# Mutating a nanobody against a PIN domain-containing protein

The target is a PIN domain-containing protein from Candidatus Lokiarchaeota.

Target sequence: MIKIDASSFIYSIKMDWIKVLKELYEDLIITSSVHQEVILNGKFKGKPDAFIGEKLIKKYDIKIHDVEKNSEVEMGLGEGETDTILNAIKLKCSCLIDDKKAIRIAESFDLQVFSVPISLLDAFKHQKINDGKFEKFFQKWIIAAHPSYEDIFLIKKSKELMSE

Starting nanobody, numbered sequentially along the chain: QVQLAESGGGLVQPGGSLRLSCSASGGLFNANFFGWYRQAPGKQRELVASISVGVREVTNYADSVKGRFTISRDNVEKRVYLEMNNLKPEDTAVYYCNAIRPFNEYWGQGTQVTVSS

A model of the two together, with the target as the first chain:
């Protein structure tokens, strides 16, 4: 079971990564705030990712969870990120988050946090993808997310740890 | 505060054993990967052992330590261990605990292991 944040969901749609996430984590969940942002608002703006994402939600049975709006918890994050973290705390499940500020906050609550590139490493380590597929999806991530050189280097270094 | 802290280093005779411990605070125990590295004087830091924390744990070892060293995680104590057996003089180094989160890498301060007759 994994809760997927808005940017991680968008990147996974762009990369054609949702199938592998389903194979790794089985239960994929987004909050109603993430669904509103990525699907409903995205369709209104004509974004291709929104139409593709809507089909993928149905195809892979991605669950949409309503989260009670609660102003008592202030994290300095967007509503979708806050709702994702709060829902994961309640369910004691992992998060897929790519926003660095949101990652730090989720980790302060003792949550298991993945980013999209970390999920690539997890898929490789668990033999869901081979070395060639890892490289293919890694390049797709670079195109989708435009990561820093340091972020790219960290993932490459981490993969070498797994190959030793 | 987010920290790694190593302990358990010391002086040991060849053939002896040590157990290194790495405490992970501030949620670091949920890091995706842990590693033990070592650095001998005048040499580059090298990977000794690693453990991935995902759907299931997977361990890897440098060839020079396979069969002698064991990496493990203890969920109760929130510690990562390196069990070192049949120690040799060439195992003498500073040993560092490492953790990798989605976009950050963390290191401990290091603990000295000296294998000497």
């Amino acid at each position: 079971m994994i809760k997927i944040d808005a940017s991680s969901f968008i990147y996974s749609i762009k990369m054609d990564w949702i199938k592998v996430l389903k194979e790794l984590y089985e239960d994929l969940i987004i909050t109603s705030s993430v669904h509103q942002e990525v699907i409903l608002n995205g369709k209104f703006k004509g974004k291709p990712d929104a139409f593709i994402g809507e089909k993928l939600i149905k195809k892979y049975d991605i669950k949409i969870h309503d989260v009670e709006k609660n102003s008592e918890v202030e994290m300095g994050l967007g509503e979708g990120e806050t709702d994702t973290i709060l829902n994961a705390i309640k369910l004691k499940c992992s998060c897929l988050i790519d926003d660095k500020k949101a990652i730090r906050i989720a980790e302060s609550f003792d949550l298991q946090v993945f980013s999209v590139p970390i999920s690539l490493l997890d898929a490789f380590k668990h033999q869901k993808i081979n070395d060639g597929k890892f490289e293919k999806f890694f390049q797709k991530w670079i195109i989708a997310a435009h990561p820093s050189y340091e972020d790219i280097f960290l993932i490459k270094k981490s993969k070498e740890l797994m190959s030793e | 505060q987010v920290q790694l802290a190593e302990s358990g280093g010391g002086l040991v005779q060849p053939g002896g054993s040590l157990r290194l411990s790495c405490s992970a605070s501030g949620g670091l125990f949920n890091a995706n990967f842990f590693g033990w590295y070592r650095q001998a004087p005048g040499k580059q830091r090298e990977l000794v052992a690693s453990i991935s924390v995902g759907v299931r744990e997977v361990t890897n070892y440098a060839d020079s330590v396979k069969g002698r060293f064991t990496i493990s995680r203890d969920n109760v104590e929130k510690r990562v261990y390196l069990e070192m057996n049949n120690l040799k003089p060439e195992d003498t180094a500073v040993y560092y605990c490492n953790a990798i989160r989605p976009f950050n890498e963390y290191w401990g301060q290091g603990t000295q292991v000296t294998v000497s007759s």

All structures and binding effects described here are predicted by computation, and none has been measured in a laboratory.

## Step 1: N104F

N104F, in CDR3, scores level with the starting design, which remains the incumbent, the best design so far. The asparagine only grazes the target's L154. Phenylalanine rests against the target's R104, while the binder's P102 loses touch with the target's S115. An aromatic ring can pair well with arginine, but here it brings no net gain.

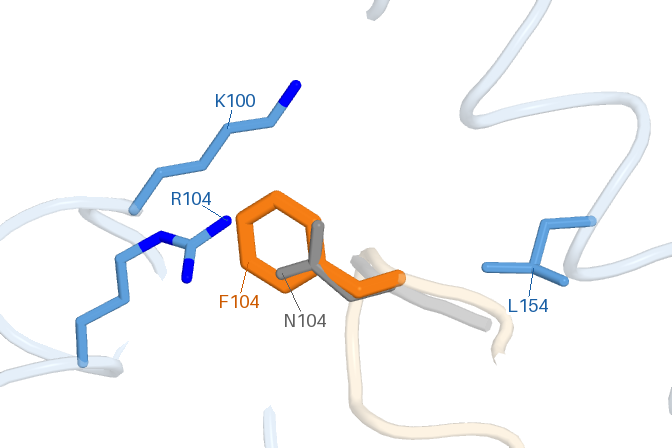
N104F near the target's K100, R104 and L154, with the old side chain in gray, the new one in orange and target residues in blue. Only one of the repeated predictions is pictured each time, with dashes for its possible hydrogen bonds; the text goes by what most predictions agree on, which may be fewer bonds.

## Step 2: G54S

The CDR2 mutation G54S scores above the incumbent and replaces it. Glycine hardly reaches the target's F114 and D122, whereas serine packs against F114 and hydrogen-bonds to D122. The binder's S50 and N60 also gain hydrogen bonds to the target's K125, although its K78 loses a salt bridge to the target's D110. A small hydroxyl-bearing side chain probably suits this spot by filling a gap beside a carboxylate.

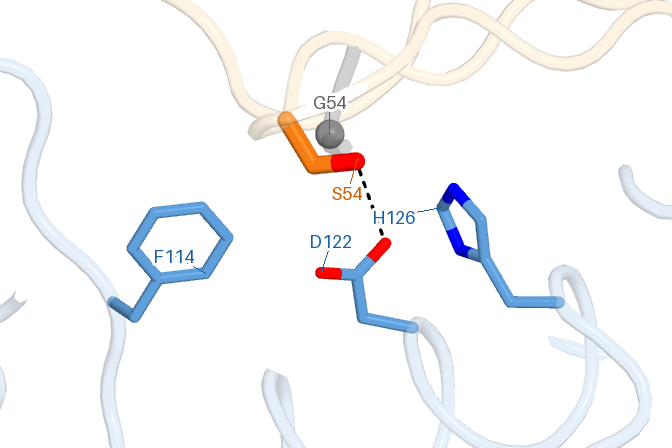
G54S with the target's F114, D122 and H126.

## Step 3: S52N

With S52N, also in CDR2, the nanobody is less likely to bind, by the model, and the mutation is dropped. Asparagine keeps serine's packing against the target's K125 and adds a hydrogen bond to D122. Elsewhere, the binder's N60 loses its bond to K125, and its P102 comes away from the target's F114. The larger side chain may buy its new bond by disturbing others.

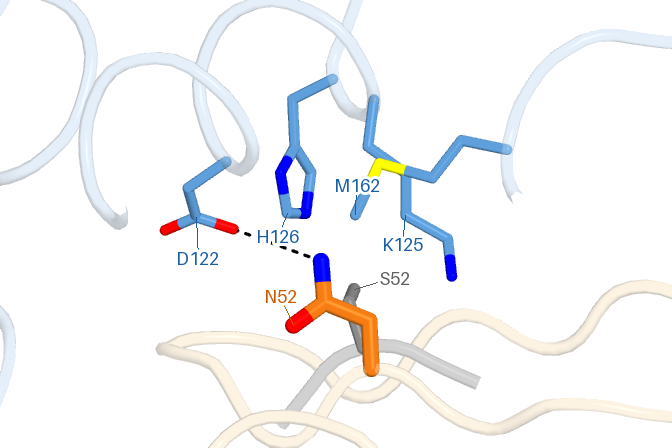
S52N with the target's D122, K125, H126 and M162.

## Step 4: V58N

V58N, further along CDR2, scores below the incumbent and is discarded. Both side chains lie against the target's K125 and H126. The binder's F103 picks up contacts with the target's D98 and W141, but the binder's R56 backbone and N60 lose their hydrogen bonds to H126 and K125, respectively. Burying an amide without a partner is costly, so valine may be the better cover for this surface.

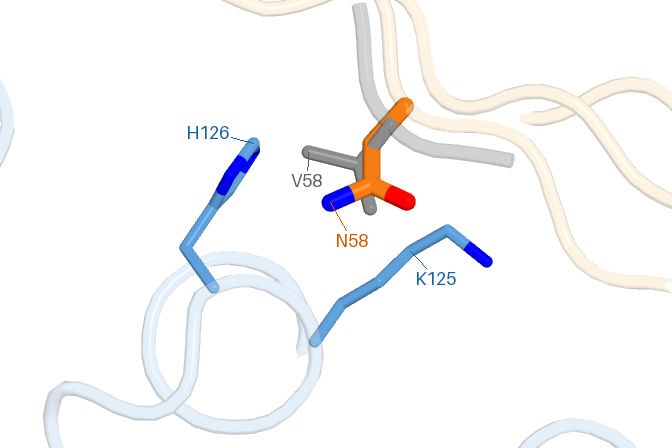
V58N with the target's K125 and H126.

## Step 5: S54H

By the model, S54H in CDR2 makes binding less likely, so serine stays. Histidine still hydrogen-bonds to the target's D122, and it trades the contact with F114 for packing against L24, Y25, D122 and H126. This wider reach does not explain the decline. One possibility is that the site favors a small side chain tucked against F114.

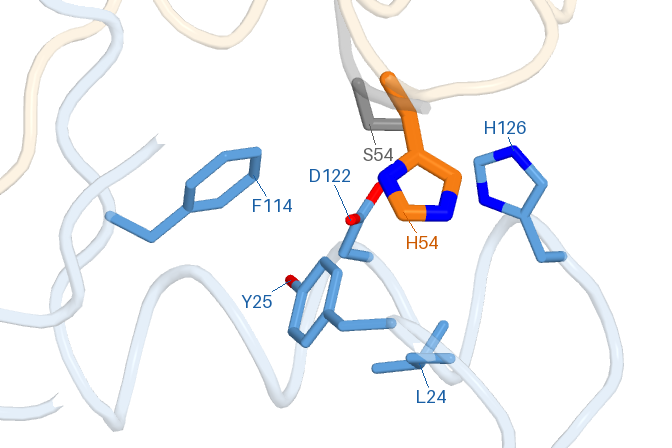
S54H with the target's L24, Y25, F114, D122 and H126.

## Step 6: E105I

E105I, in CDR3, scores above the incumbent and is carried forward. Glutamate packs against the target's L154 and K157 and forms a salt bridge with the lysine. Isoleucine gives up the bridge, keeps the packing and extends it to L161. The binder's Y37, L47 and I100 gain contacts with the target's L161 backbone, E164 and M162, respectively, while the binder's F33 and S52 lose some packing.

An exposed salt bridge is often worth little, because water already solvates both charges. Covering this helix's leucines with a moderately sized hydrophobic side chain appears to be worth more.

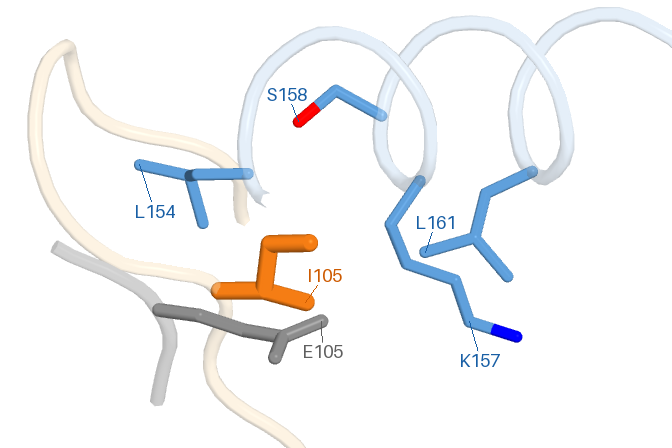
E105I with the target's L154, K157, S158 and L161.

## Step 7: F33L

The CDR1 mutation F33L scores far below the incumbent and is rejected. Leucine retains phenylalanine's contact with the target's M162 and also touches K125. The binder's I100 loses M162, while its S52 and R56 regain contacts with the target's K125 and H126. These shifts hardly account for so large a drop, though a broad, flat ring may fill the space between target helices better than a branched chain.

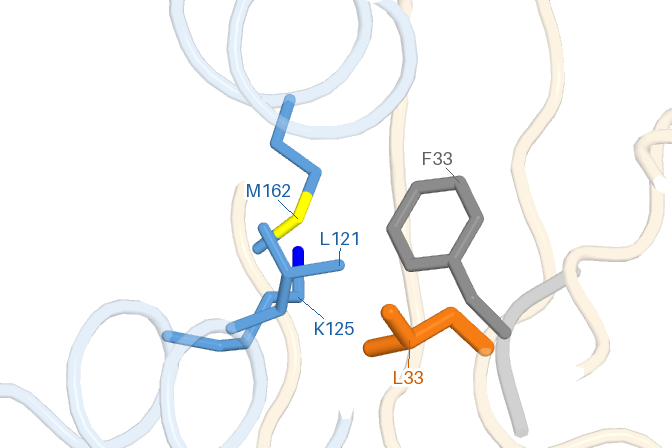
F33L with the target's L121, K125 and M162.

## Step 8: S52A+R56D

Together, the CDR2 mutations S52A+R56D make the nanobody more likely to bind, by the model, and both enter the incumbent. The old serine and arginine scarcely meet the target in the preceding design. Now alanine packs against the target's K125, and the backbone of the aspartate hydrogen-bonds to H126. The binder's F33 recovers the target's I118 and L121, and its N30 gains Q112, though its I100 loses M162.

A compact residue at 52 may let the loop settle, and a negative charge at 56 may suit the nearby lysine. Neither mutation is tried alone, so the credit belongs to the pair.

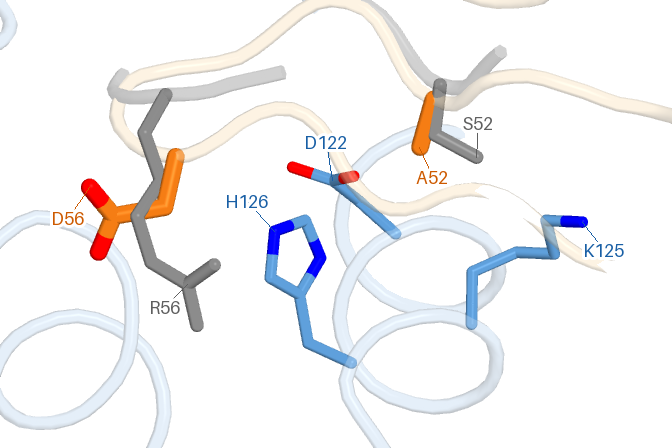
S52A+R56D with the target's D122, K125 and H126.

## Step 9: I105W

I105W, in CDR3, leaves the design far less likely to bind, by the model, and isoleucine is retained. Tryptophan touches the target's L154, K157 and L161 as isoleucine does, and adds packing and a hydrogen bond at S158. However, the binder's I100 loses S158 and its W107 loses L161, even as its P102 and F103 gain contacts elsewhere. The bulky ring probably crowds its neighbors off the helix.

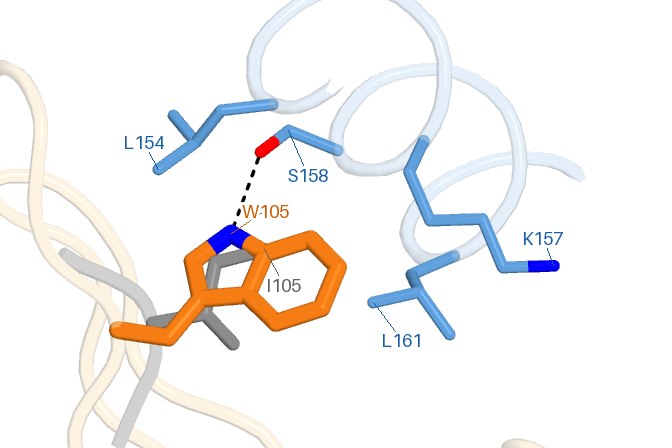
I105W with the target's L154, K157, S158 and L161.

## Step 10: N104K

N104K, in CDR3, scores about the same as the incumbent and is not adopted. Like asparagine, lysine merely brushes the target's L154, and the binder's P102 loses the target's S115. The added positive charge finds no partner.

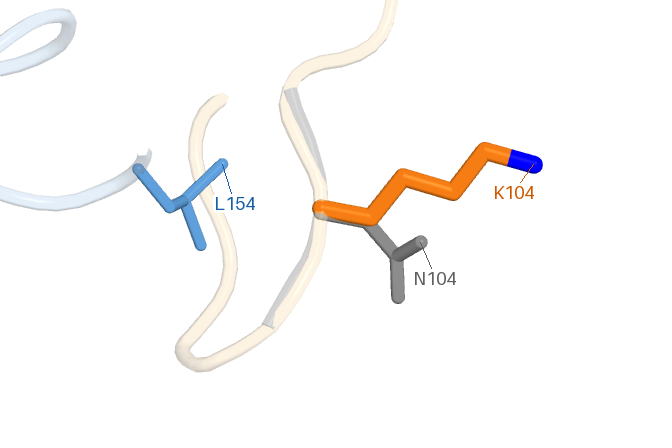
N104K with the target's L154.

## Step 11: N104S

At the same CDR3 position, N104S is about as likely to bind as the incumbent, by the model, so asparagine stays. Serine also makes only a glancing contact with the target's L154, and the binder's A52 slips off the target's K125. With aromatic, charged and small polar replacements all neutral, position 104 seems to contribute little.

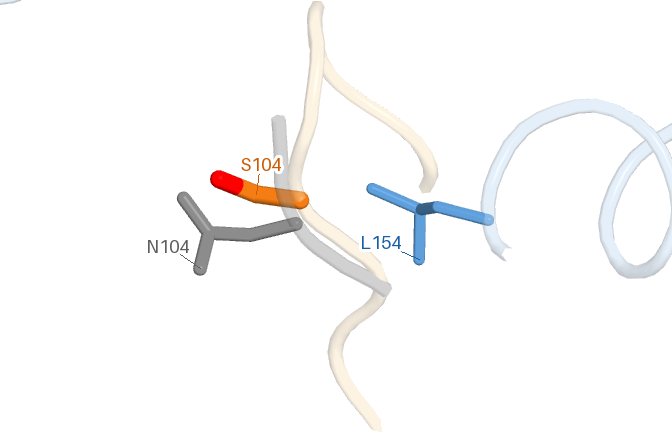
N104S with the target's L154.

## Step 12: N32R

N32R, in CDR1, scores far below the incumbent and is discarded. Asparagine hydrogen-bonds to the backbone of the target's V113 and nestles against F114 and I118. With arginine, the model cannot place the nanobody reliably, so there are no new contacts to interpret. A long, charged side chain plausibly fails to fit where a short amide meets the target's main chain.

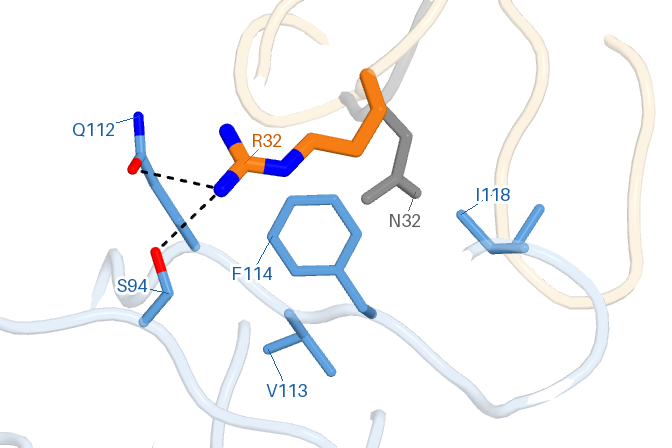
N32R with the target's S94, Q112, V113, F114 and I118.

## Step 13: F103L

The model rates F103L, in CDR3, more likely to bind, and it becomes the incumbent. Both side chains pack against the target's K100 and I103, but leucine contacts R104 in place of D151. Next door, the binder's P102 exchanges the target's S115 for V113. Leucine may fit more neatly against this helix, where isoleucine and the hydrocarbon stems of lysine and arginine offer a nonpolar surface.

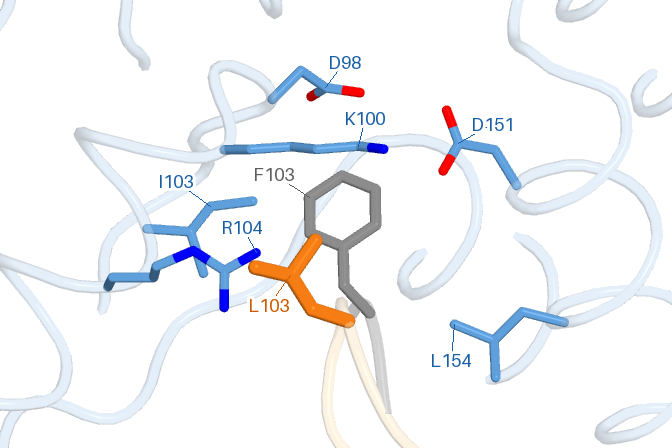
F103L with the target's D98, K100, I103, R104, D151 and L154.

## Step 14: N32H+I100D

N32H+I100D, spanning CDR1 and CDR3, scores far below the incumbent, and neither mutation is kept. Histidine preserves the packing against the target's F114 and I118 but lacks asparagine's bond to the V113 backbone. Aspartate swaps isoleucine's contact with the target's S158 for a salt bridge to K125. The binder's S54 and I105 gain some packing, but its N30 loses the target's Q112 and its F33 loses I118 and L121.

The missing backbone bond and a charge placed near hydrophobic residues could each be harmful, and this step cannot separate them.

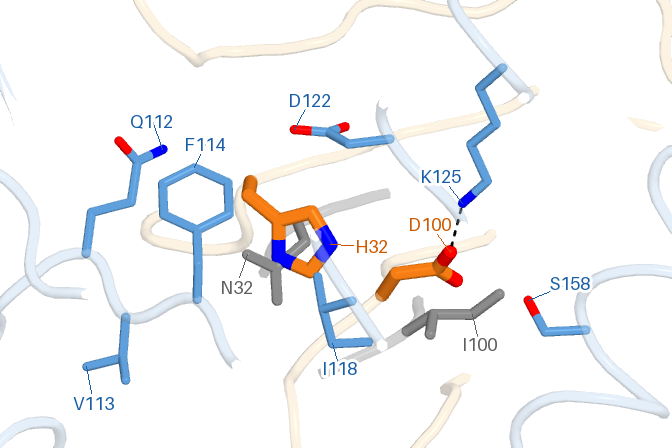
N32H+I100D with the target's Q112, V113, F114, I118, D122, K125 and S158.

## Step 15: V53T+I105L

V53T+I105L, in CDR2 and CDR3, scores on a par with the incumbent, which stands. Threonine hydrogen-bonds to the target's Q112, as valine does through its backbone. Leucine covers the target's L154, K157 and L161 just as isoleucine does. The binder's V55 gains packing against the target's H126, while its S54 and D56 lose hydrogen bonds to that histidine and its F33 loses the target's I118.

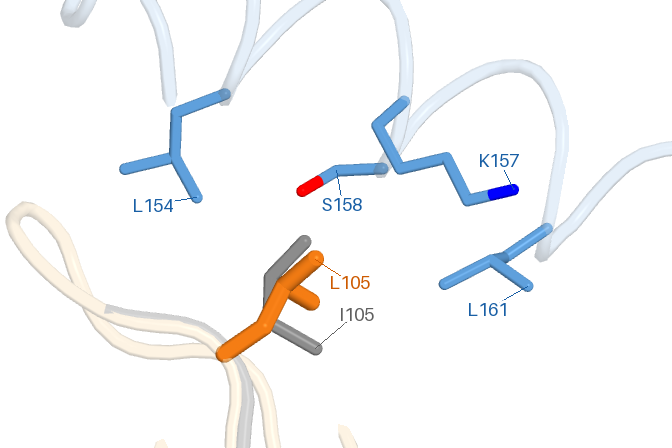
The I105L part of the pair, with the target's L154, K157, S158 and L161.

## Step 16: V53T

Alone, the CDR2 mutation V53T leaves the modelled likelihood of binding essentially unchanged and is not adopted. Threonine again bonds to the target's Q112, and the same exchange of hydrogen bonds for packing occurs at the target's H126. Since the outcome is similar with or without I105L, leucine and isoleucine look roughly interchangeable at binder position 105.

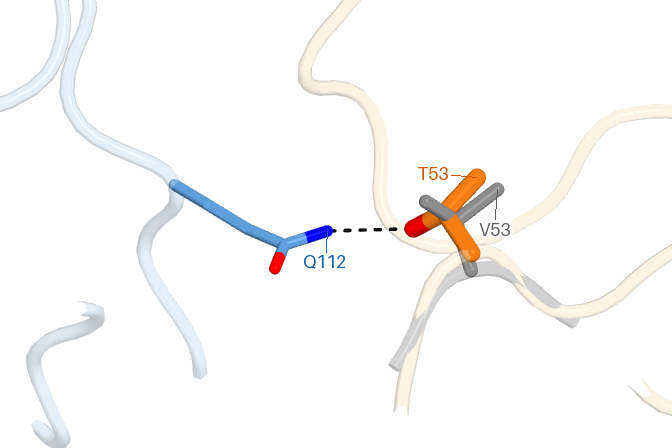
V53T with the target's Q112.

## The final design

The best design comes from step 13 and carries S52A+G54S+R56D+F103L+E105I. It scores far above the starting nanobody, and its interface is predicted with confidence.

Final sequence: QVQLAESGGGLVQPGGSLRLSCSASGGLFNANFFGWYRQAPGKQRELVASIAVSVDEVTNYADSVKGRFTISRDNVEKRVYLEMNNLKPEDTAVYYCNAIRPLNIYWGQGTQVTVSS

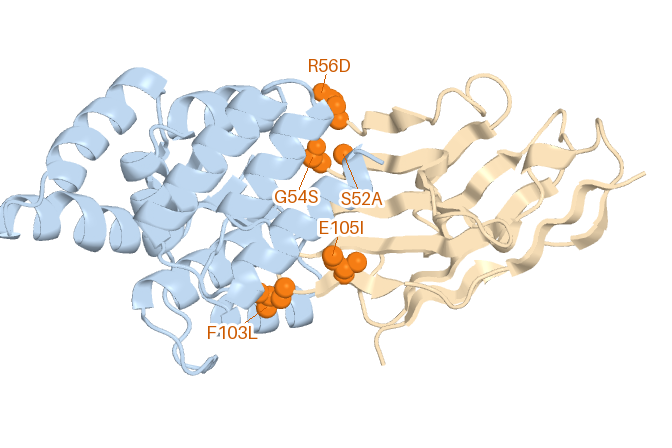
The final complex, with the target in pale blue, the binder in pale orange and the side chains that differ from the start as orange spheres.

## What this target wants from a binder

In CDR1, the predictions favor a short amide at N32, bonded to the target's V113 backbone, and an aromatic ring at F33, set among the target's I118, L121 and M162. Arginine at 32 and leucine at 33 are both heavily penalized.

In CDR2, they favor small side chains facing the target's D122, K125 and H126. Serine suits position 54, where it packs against the target's F114 and, in the final model, bonds to H126 rather than D122. A52 and D56 are supported as a pair, and valine is preferred at 58. Asparagine at 52 or 58 and histidine at 54 are best avoided.

In CDR3, they favor medium-sized aliphatic residues: leucine at 103 against the target's K100, I103 and R104, and isoleucine or leucine at 105 against its L154, K157 and L161. Glutamate at 105 scores lower and tryptophan far lower, while position 104 tolerates varied chemistry. The binder's R101 and P102 also contact the target but go untested. Overall, the predictions favor side chains that fit without displacing their neighbors, and a new hydrogen bond or salt bridge alone does not ensure a gain.